User: The target is the DUF732 domain-containing protein from Mycobacterium timonense.

Target sequence: MCGLTVAVVCAGNAHADQSSDNYVHKYGFLVCAMLDRDPVLTPQRFANIVGYIQRDGSLTEDEATTAVADSSSQWCPEHSLDVQKATSQR

Starting minibinder sequence: NQAIARIYREIRASMKRQRRRHRRRQAAQQGQAAQQQQEEQQEKEEDQRVDRVLARHLPFFLAQA

Structure prediction before any mutation:
Amino acid sequence: MCGLTVAVVCAGNAHADQSSDNYVHKYGFLVCAMLDRDPVLTPQRFANIVGYIQRDGSLTEDEATTAVADSSSQWCPEHSLDVQKATSQR
Amino acid sequence: NQAIARIYREIRASMKRQRRRHRRRQAAQQGQAAQQQQEEQQEKEEDQRVDRVLARHLPFFLAQA
């Protein structure tokens, strides 16, 4: 029965993936513009971007981190390795 | 202020570039020839959205100096 609540549209199973995916589809280009502004993605810069997206999208920290990673891979792959590195160094 | 205007234009260009690149990737996945009228309307709508999003988030970019 609860499996139907995971039918990707069910708010009762609101997991990080669905909220993150929605933000990425709507605002991936915004995330990429934030990444473009800094030639080096320091841990502090990464944390600032994650925190901003967390507030803007009403996401948890984990959801916002996922949104940055997925935005880089789907919209700006040139940043994906830097984002993966910053995620592991959090 | 010319420095603020330059930053605004740079970010706007980045957002438009990301949007165009993303659309090209989607079209390549679909293997579709472009429909001129529909693409022009879609591009106008996307540009308007870029402008709205940039205006909303400009303080973030200005704080980054």
């Amino acid at each position: 029965m609860c499996g139907l609540t995971v039918a990707v549209v069910c708010a009762g199973n609101a997991h990080a993936d669905q909220s993150s995916d929605n933000y990425v589809h709507k605002y991936g280009f915004l995330v990429c513009a934030m990444l473009d502004r800094d030639p080096v993605l320091t841990p502090q810069r990464f944390a600032n971007i994650v925190g901003y997206i967390q507030r803007d999208g009403s996401l948890t920290e984990d959801e916002a981190t996922t949104a940055v990673a997925d935005s880089s891979s789907q919209w700006c792959p040139e940043h994906s390795l830097d984002v993966q590195k910053a995620t592991s160094q959090r | 202020n010319q420095a603020i205007a330059r930053i605004y234009r740079e970010i706007r260009a980045s957002m438009k570039r990301q949007r165009r690149r993303h659309r090209r990737r989607q079209a390549a996945q679909q293997g579709q020839a472009a429909q001129q009228q529909q693409e022009e309307q879609q591009e106008k709508e996307e540009d308007q959205r870029v402008d709205r999003v940039l205006a909303r988030h400009l303080p973030f970019f200005l704080a980054q100096a």

Reply: All structures and binding outcomes here are computed predictions, with no experiments behind them.

User: The first round is Phe60Met. The binder's Phe60, in its second helix, packs against the target's Met34, Ile49 and Tyr52. Is binding preserved?

Reply: Yes, predicted binding is essentially preserved. Methionine loses Ile49 but keeps the other two, so a flexible hydrophobic chain seems adequate here. A mutation is carried forward only if it improves on the parent sequence, the best design so far, so Phe60 stays.

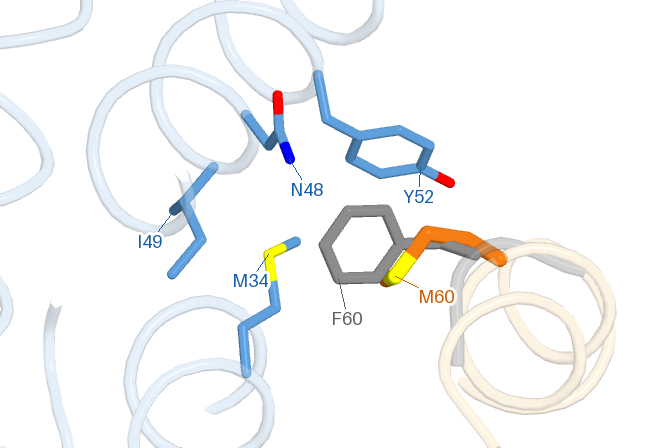
Phe60Met with the target's Met34, Asn48, Ile49 and Tyr52; close-ups show the old side chain in gray, the new one in orange and target residues in blue. Dashes in these pictures mark polar contacts in a single prediction; the text goes by what most predictions agree on, which may be fewer bonds.

User: Near the binder's C-terminus, Gln64 rests on the target's Arg45 and hydrogen-bonds to it. Does the binder attach better after Gln64Asn?

Reply: No, it is predicted to attach about as before. The shorter amide only grazes Arg45 and the target's Asn48, suggesting that the hydrogen bond contributes little.

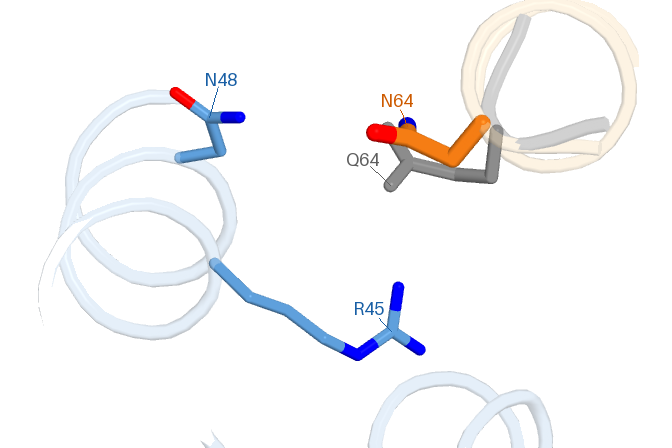
Gln64Asn with the target's Arg45 and Asn48.

User: Glu10, in the first helix, forms a salt bridge with the target's Arg37, while Phe61 lies against its Leu30, Ala33, Met34 and Arg37. Is Glu10Met/Phe61Tyr a gain-of-affinity change?

Reply: No, predicted affinity falls sharply, and the binder has no reliable placement on the target. Removing a charge pair or pushing a hydroxyl into a largely nonpolar site could each be responsible.

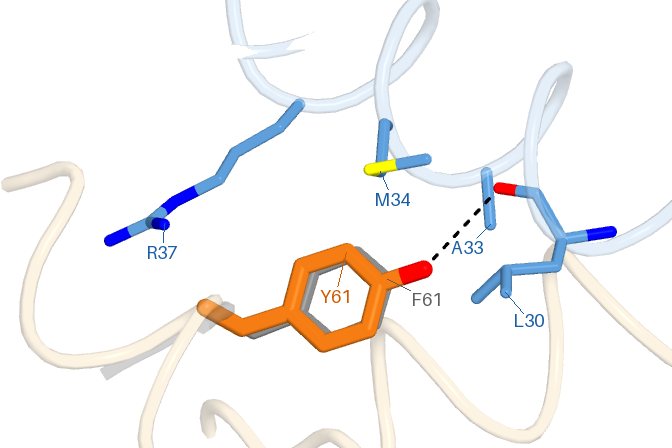
Phe61Tyr with the target's Leu30, Ala33, Met34 and Arg37.

User: The binder's His22 sits on the target's Trp75, and Val50 on its Phe29. Would I regret ordering His22Lys/Val50Met?

Reply: Probably; predicted binding gets much worse. Both new residues keep their partners. The binder's Arg21 loses a hydrogen bond to the Trp75 backbone, while its His57 gains one to the target's Asp56. These shifts don't explain so large a drop, and neither mutation can be singled out.

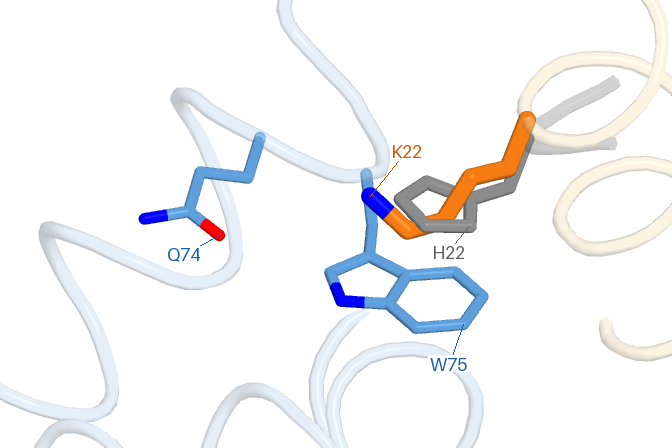
His22Lys with the target's Gln74 and Trp75.

User: Met15, in the first helix, covers the target's Phe29, Leu30 and Ala33, and Gln64 bonds to its Arg45. Would you expect Met15Asp/Gln64Thr to help engagement?

Reply: No, it should hinder engagement severely, and the prediction settles on no convincing complex. Burying a carboxylate against three nonpolar residues is usually costly, which makes Asp15 the likelier cause, though Thr64 may contribute.

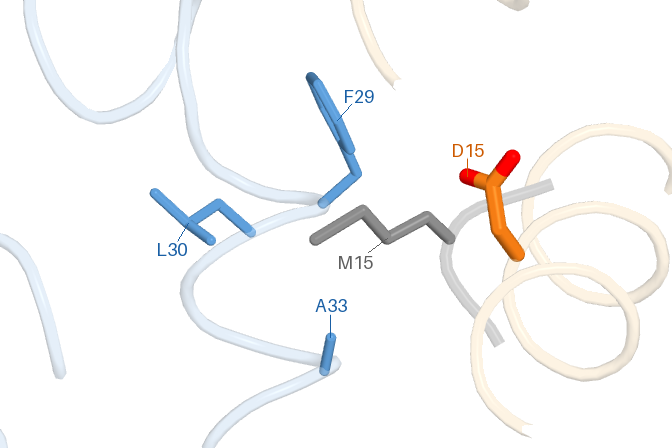
Met15Asp, laid onto the parent's pose, with the target's Phe29, Leu30 and Ala33.

User: His57, in the second helix, contacts the target's Leu30, Tyr52 and Asp56, with a hydrogen bond to Tyr52. Is binding preserved in the His57Asn variant?

Reply: No, predicted binding is greatly reduced. Asparagine still touches Leu30 and bonds to Tyr52, but no longer reaches Asp56. The hydrogen bond alone is apparently insufficient; the imidazole ring's size and shape probably matter too.

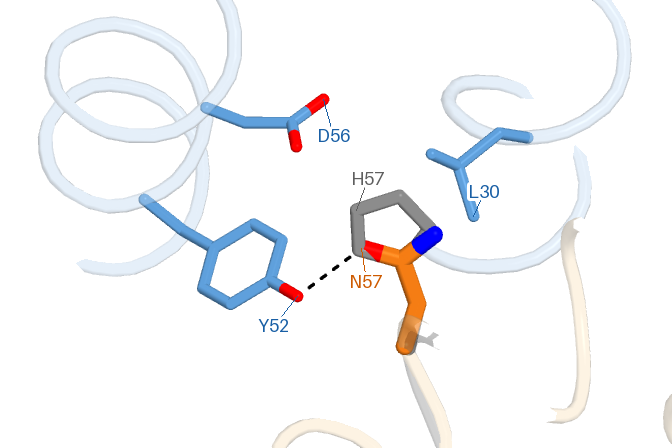
His57Asn with the target's Leu30, Tyr52 and Asp56.

User: The binder's Arg56 makes a salt bridge with the target's Asp56. After Arg56Val, does it attach better?

Reply: No, modelled attachment is about the same. Valine gives up the bridge and just brushes the target's Tyr52. Charge pairs exposed to water often add little, which may be the case here.

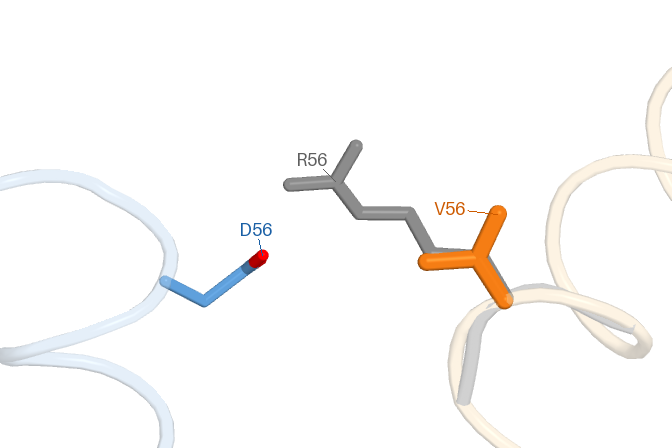
The binder's Arg56Val with the target's Asp56.

User: In the second helix, Arg49 hydrogen-bonds to the backbone of the target's Lys26, and Phe60 meets its Met34, Ile49 and Tyr52. Does Arg49Phe/Phe60Trp gain affinity?

Reply: Yes, predicted affinity improves, and this becomes the parent sequence. Phe49 lies against the target's Lys26, Tyr27 and Phe29, plausibly burying aromatic surface that arginine left uncovered. Trp60 keeps the old contacts and adds a hydrogen bond to the target's Asn48. This round alone cannot divide the credit.

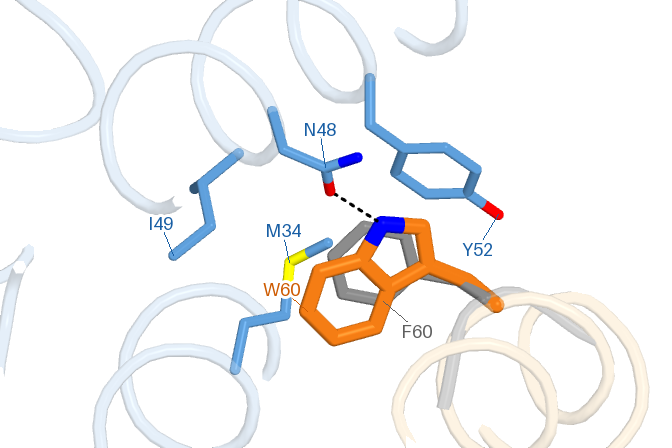
Phe60Trp with the target's Met34, Asn48, Ile49 and Tyr52.

User: In this parent, His57 retains its contacts with the target's Leu30, Tyr52 and Asp56, while Gln64 only skims its Asn48. Is His57Met/Gln64Asn an order I'd regret?

Reply: Probably; computed binding is far weaker. Met57 touches the same residues plus the target's Met34, and the binder's Arg56 now meets the target's Tyr27, but the hydrogen bond to Tyr52 is gone. Asn64 makes only glancing contacts and was harmless earlier, so losing histidine's polar ring is the likelier cause.

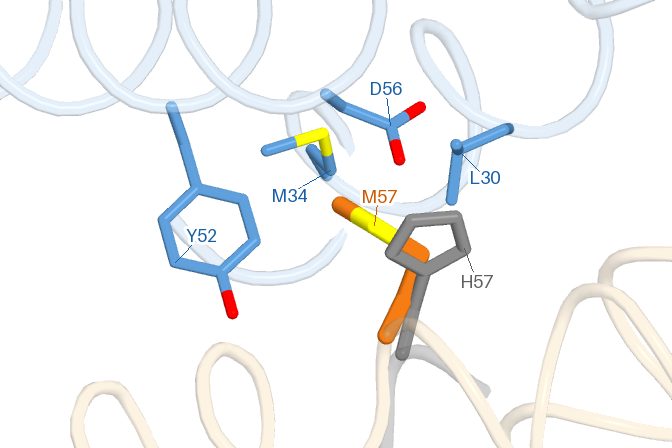
His57Met with the target's Leu30, Met34, Tyr52 and Asp56.

User: Ile11, in the first helix, leans on the target's Arg37. Should Ile11Glu help the binder engage?

Reply: No, it is expected to hinder engagement badly. Glu11 forms a salt bridge with Arg37, but the binder's Glu10 loses its own. The mutation seems to trade one bridge for another while sacrificing nonpolar contact with the arginine's long chain.

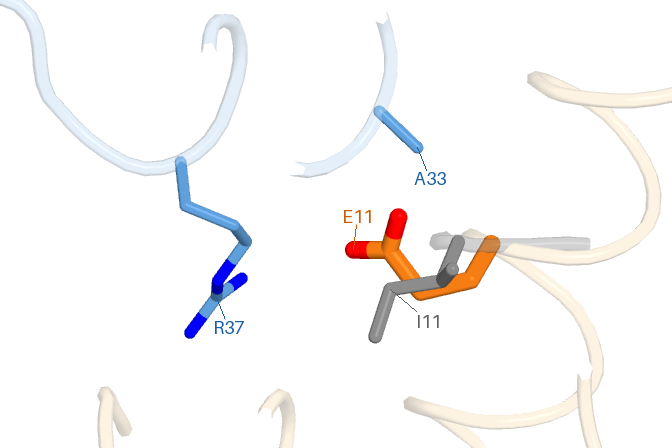
Ile11Glu with the target's Ala33 and Arg37.

User: His57 bonds to the target's Tyr52 between its Leu30 and Asp56, and Phe61 covers its Leu30, Ala33, Met34 and Arg37. Does His57Leu/Phe61Trp preserve binding?

Reply: No, predicted binding drops steeply. Leu57 gains the target's Met34 but loses Asp56 and the hydrogen bond. Trp61 loses Leu30 and Ala33, perhaps being too bulky to settle in, and the binder's Glu10 bridge disappears. Either mutation could account for the result.

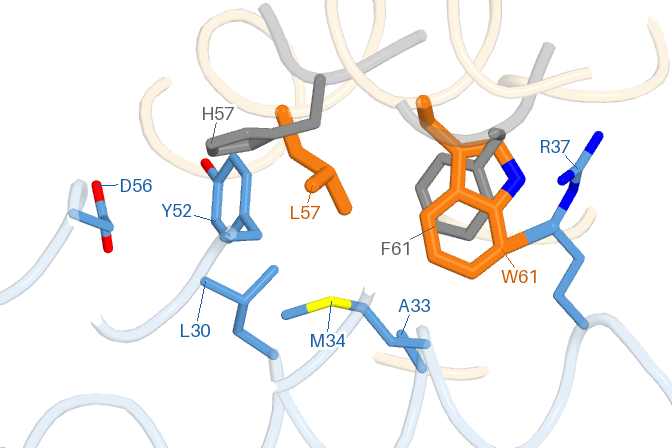
His57Leu/Phe61Trp with the target's Leu30, Ala33, Met34, Arg37, Tyr52 and Asp56.

User: Met15 spans the target's Phe29, Leu30 and Ala33, and Arg25 hydrogen-bonds to the backbone of its Gln74. Is attachment better after Met15Val/Arg25Met?

Reply: No, the binder is predicted to attach much less well. Val15 reaches only Phe29, Met25 scarcely meets Gln74, and the binder's Gln18 and Arg19 come away from Phe29. Valine may be too short and is a poorer helix former, but the lost backbone bond could also matter.

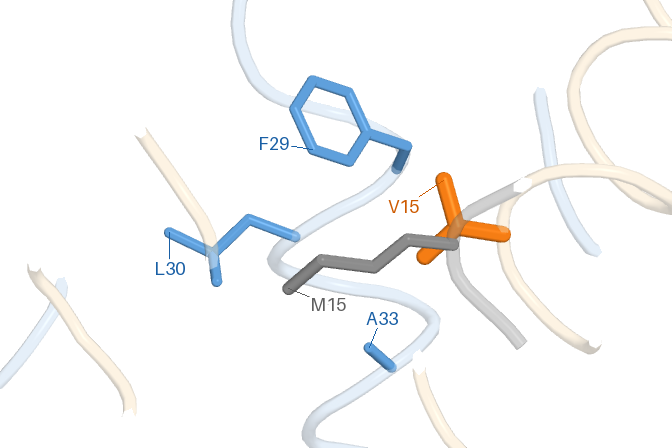
Met15Val with the target's Phe29, Leu30 and Ala33.

User: Val53, in the second helix, nestles against the target's Tyr27, Phe29 and Leu30, while Phe61 fills the patch around its Ala33 and Met34. Is Val53Ile/Phe61Gln a gain in affinity?

Reply: No, it greatly reduces predicted affinity. Ile53 keeps all three partners, but Gln61 only brushes the target's Met34, Arg37 and Arg45. The binder's Met15 slips off Leu30 and Trp60 loses its hydrogen bond, and new contacts from its Ser14, Gln18 and Gln64 don't compensate. I suspect the missing phenyl ring, though a crowded Ile53 remains possible.

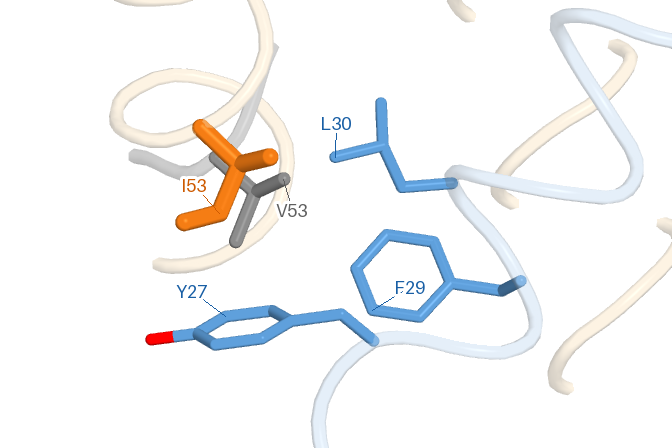
Val53Ile with the target's Tyr27, Phe29 and Leu30.

User: Ile11 rests on the target's Arg37, and Arg17 has no consistent target contact in this parent. Would I regret Ile11Gln/Arg17Gly?

Reply: Probably; modelled binding is much worse. Gln11 hardly reaches the target's Ala33 and Arg37, and Gly17 makes no stable contact. The binder's Phe61 also leaves Arg37, and its Arg21 loses the bond to the target's Trp75 backbone. Weaker packing at position 11 and a helix loosened by glycine are both plausible causes.

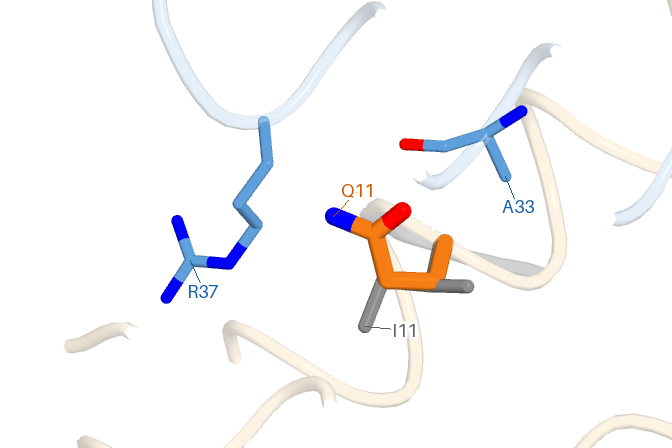
Ile11Gln with the target's Ala33 and Arg37.

User: Would you expect Ile11Asp, at that same contact with the target's Arg37, to help engagement?

Reply: No, it should hinder it, though less than glutamate. Asp11 touches Arg37 and forms a salt bridge, and the binder's Phe61 backbone bonds to Arg37 too. However, Glu10 again loses its bridge, Met15 leaves the target's Leu30, and the binder's Arg6 comes close to the like-charged Arg37. An acid seems a poor substitute for isoleucine's hydrophobic bulk.

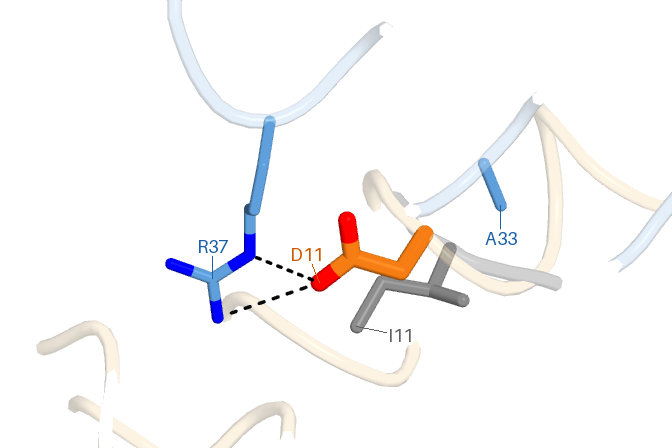
Ile11Asp with the target's Ala33 and Arg37.

User: Arg21, in the first helix, bonds to the target's Trp75 backbone and pairs with its Glu78. Is binding preserved with Arg21Phe?

Reply: No, it's reduced in the prediction. Phenylalanine can make neither polar interaction and only grazes Trp75, so this site appears to suit a long, positive side chain.

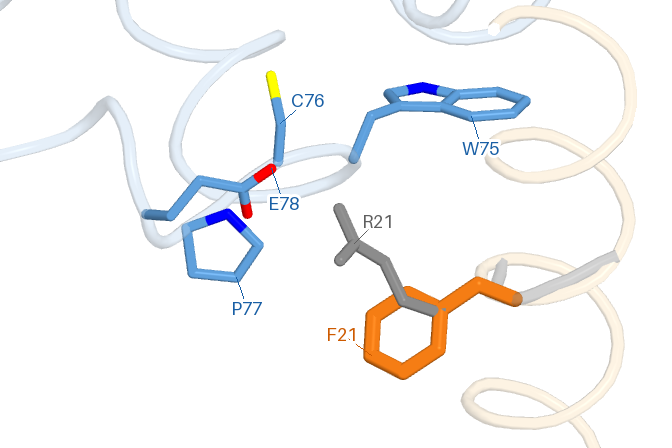
Arg21Phe with the target's Trp75, Cys76, Pro77 and Glu78.

User: Trp60 contacts the target's Met34, Asn48, Ile49 and Tyr52, hydrogen-bonding to Asn48. Does the binder attach better after the reversion Trp60Phe?

Reply: No, predicted attachment is about as before. Phenylalanine loses Asn48 and keeps the rest. Since this variant differs from the start only by Arg49Phe, that mutation probably supplied most of the earlier gain. Trp60 stays in the parent sequence.

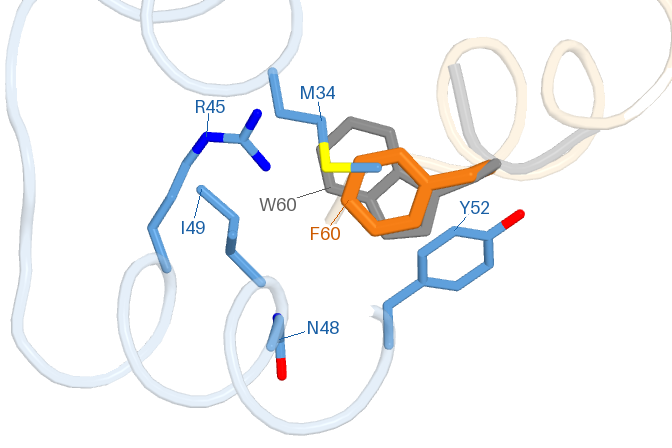
Trp60Phe with the target's Met34, Arg45, Asn48, Ile49 and Tyr52.

User: Gln18, in the first helix, packs against the target's Phe29 and Cys32. Is Gln18His a gain-of-affinity substitution?

Reply: Yes, computed affinity improves, and His18 joins the parent sequence. It keeps both contacts and adds a hydrogen bond to the target's Asp36, although the binder's Arg21 loses its backbone bond to Trp75. A flat, polar ring probably suits this boundary between nonpolar and acidic surface.

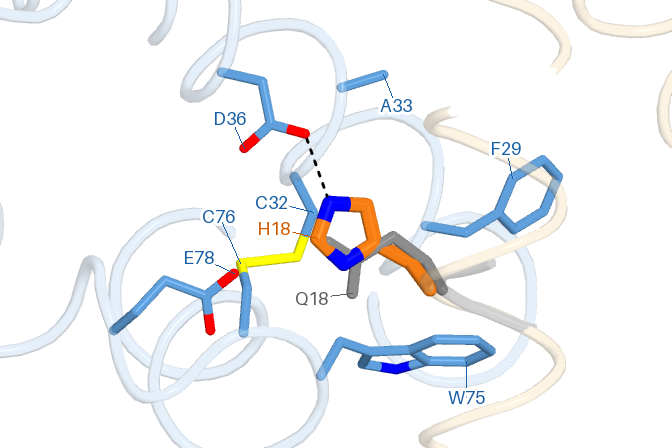
Gln18His with the target's Phe29, Cys32, Ala33, Asp36, Trp75, Cys76 and Glu78.

User: Gln64 now hydrogen-bonds to the target's Arg45. Is Gln64Asn something I'd regret on this parent?

Reply: Not really; predicted binding is essentially unchanged. Asn64 bonds to Arg45 through a backbone interaction and also to the target's Asn48. The helix end seems able to rearrange at little cost or benefit, so Gln64 stays.

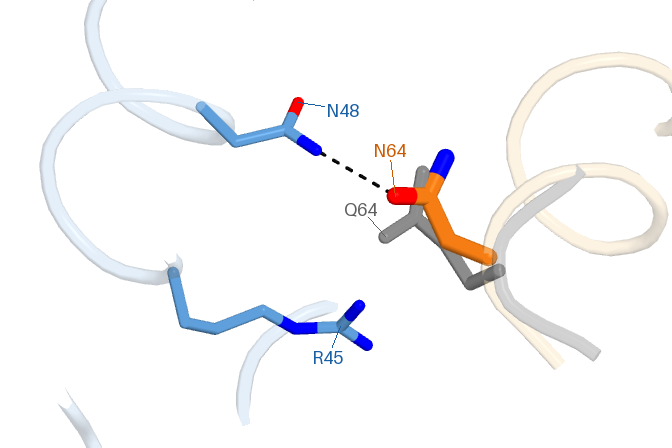
Gln64Asn with the target's Arg45 and Asn48.

User: Which design is best overall, and what does this target want from a binder?

Reply: The best carries Gln18His/Arg49Phe/Phe60Trp. It is predicted to bind far better than the start, with a confidently modelled interface.

Final sequence: NQAIARIYREIRASMKRHRRRHRRRQAAQQGQAAQQQQEEQQEKEEDQFVDRVLARHLPWFLAQA

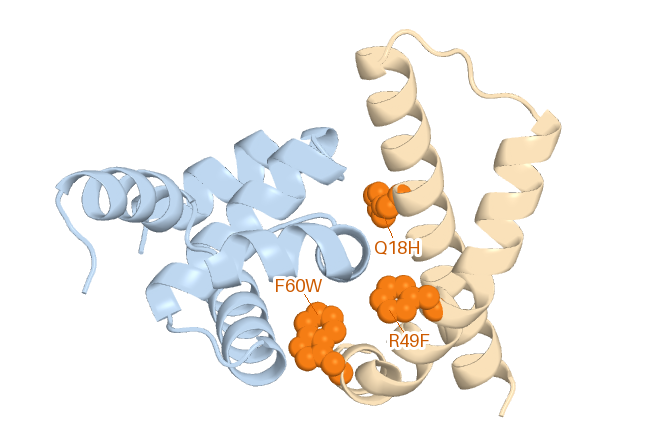
The final complex, with the target in pale blue, the binder in pale orange and side chains that differ from the start as orange spheres.

The predictions favor two helices covering the target's hydrophobic stretch from Tyr27 to Met34. On the binder, that means an aromatic ring at position 49, with Met15, Val53 and Phe61 retained, although those three were changed only alongside other mutations. Position 60 accepts phenylalanine, tryptophan or methionine.

Where nonpolar and polar surface meet, they favor histidine: the binder's His18 beside the target's Phe29 and Asp36, and His57 beside its Tyr52 and Asp56. They also favor Ile11 against the target's Arg37, with Glu10 supplying the charge, and Arg21 facing the target's Glu78. The binder's Arg56 bridge looks dispensable, and either amide serves at position 64.

The predictions argue against acids at binder position 11, replacing His57 or Phe61, putting a short or charged residue at 15, and exchanging Arg21's charge for a ring. A new salt bridge or hydrogen bond is most promising when it leaves the existing packing intact.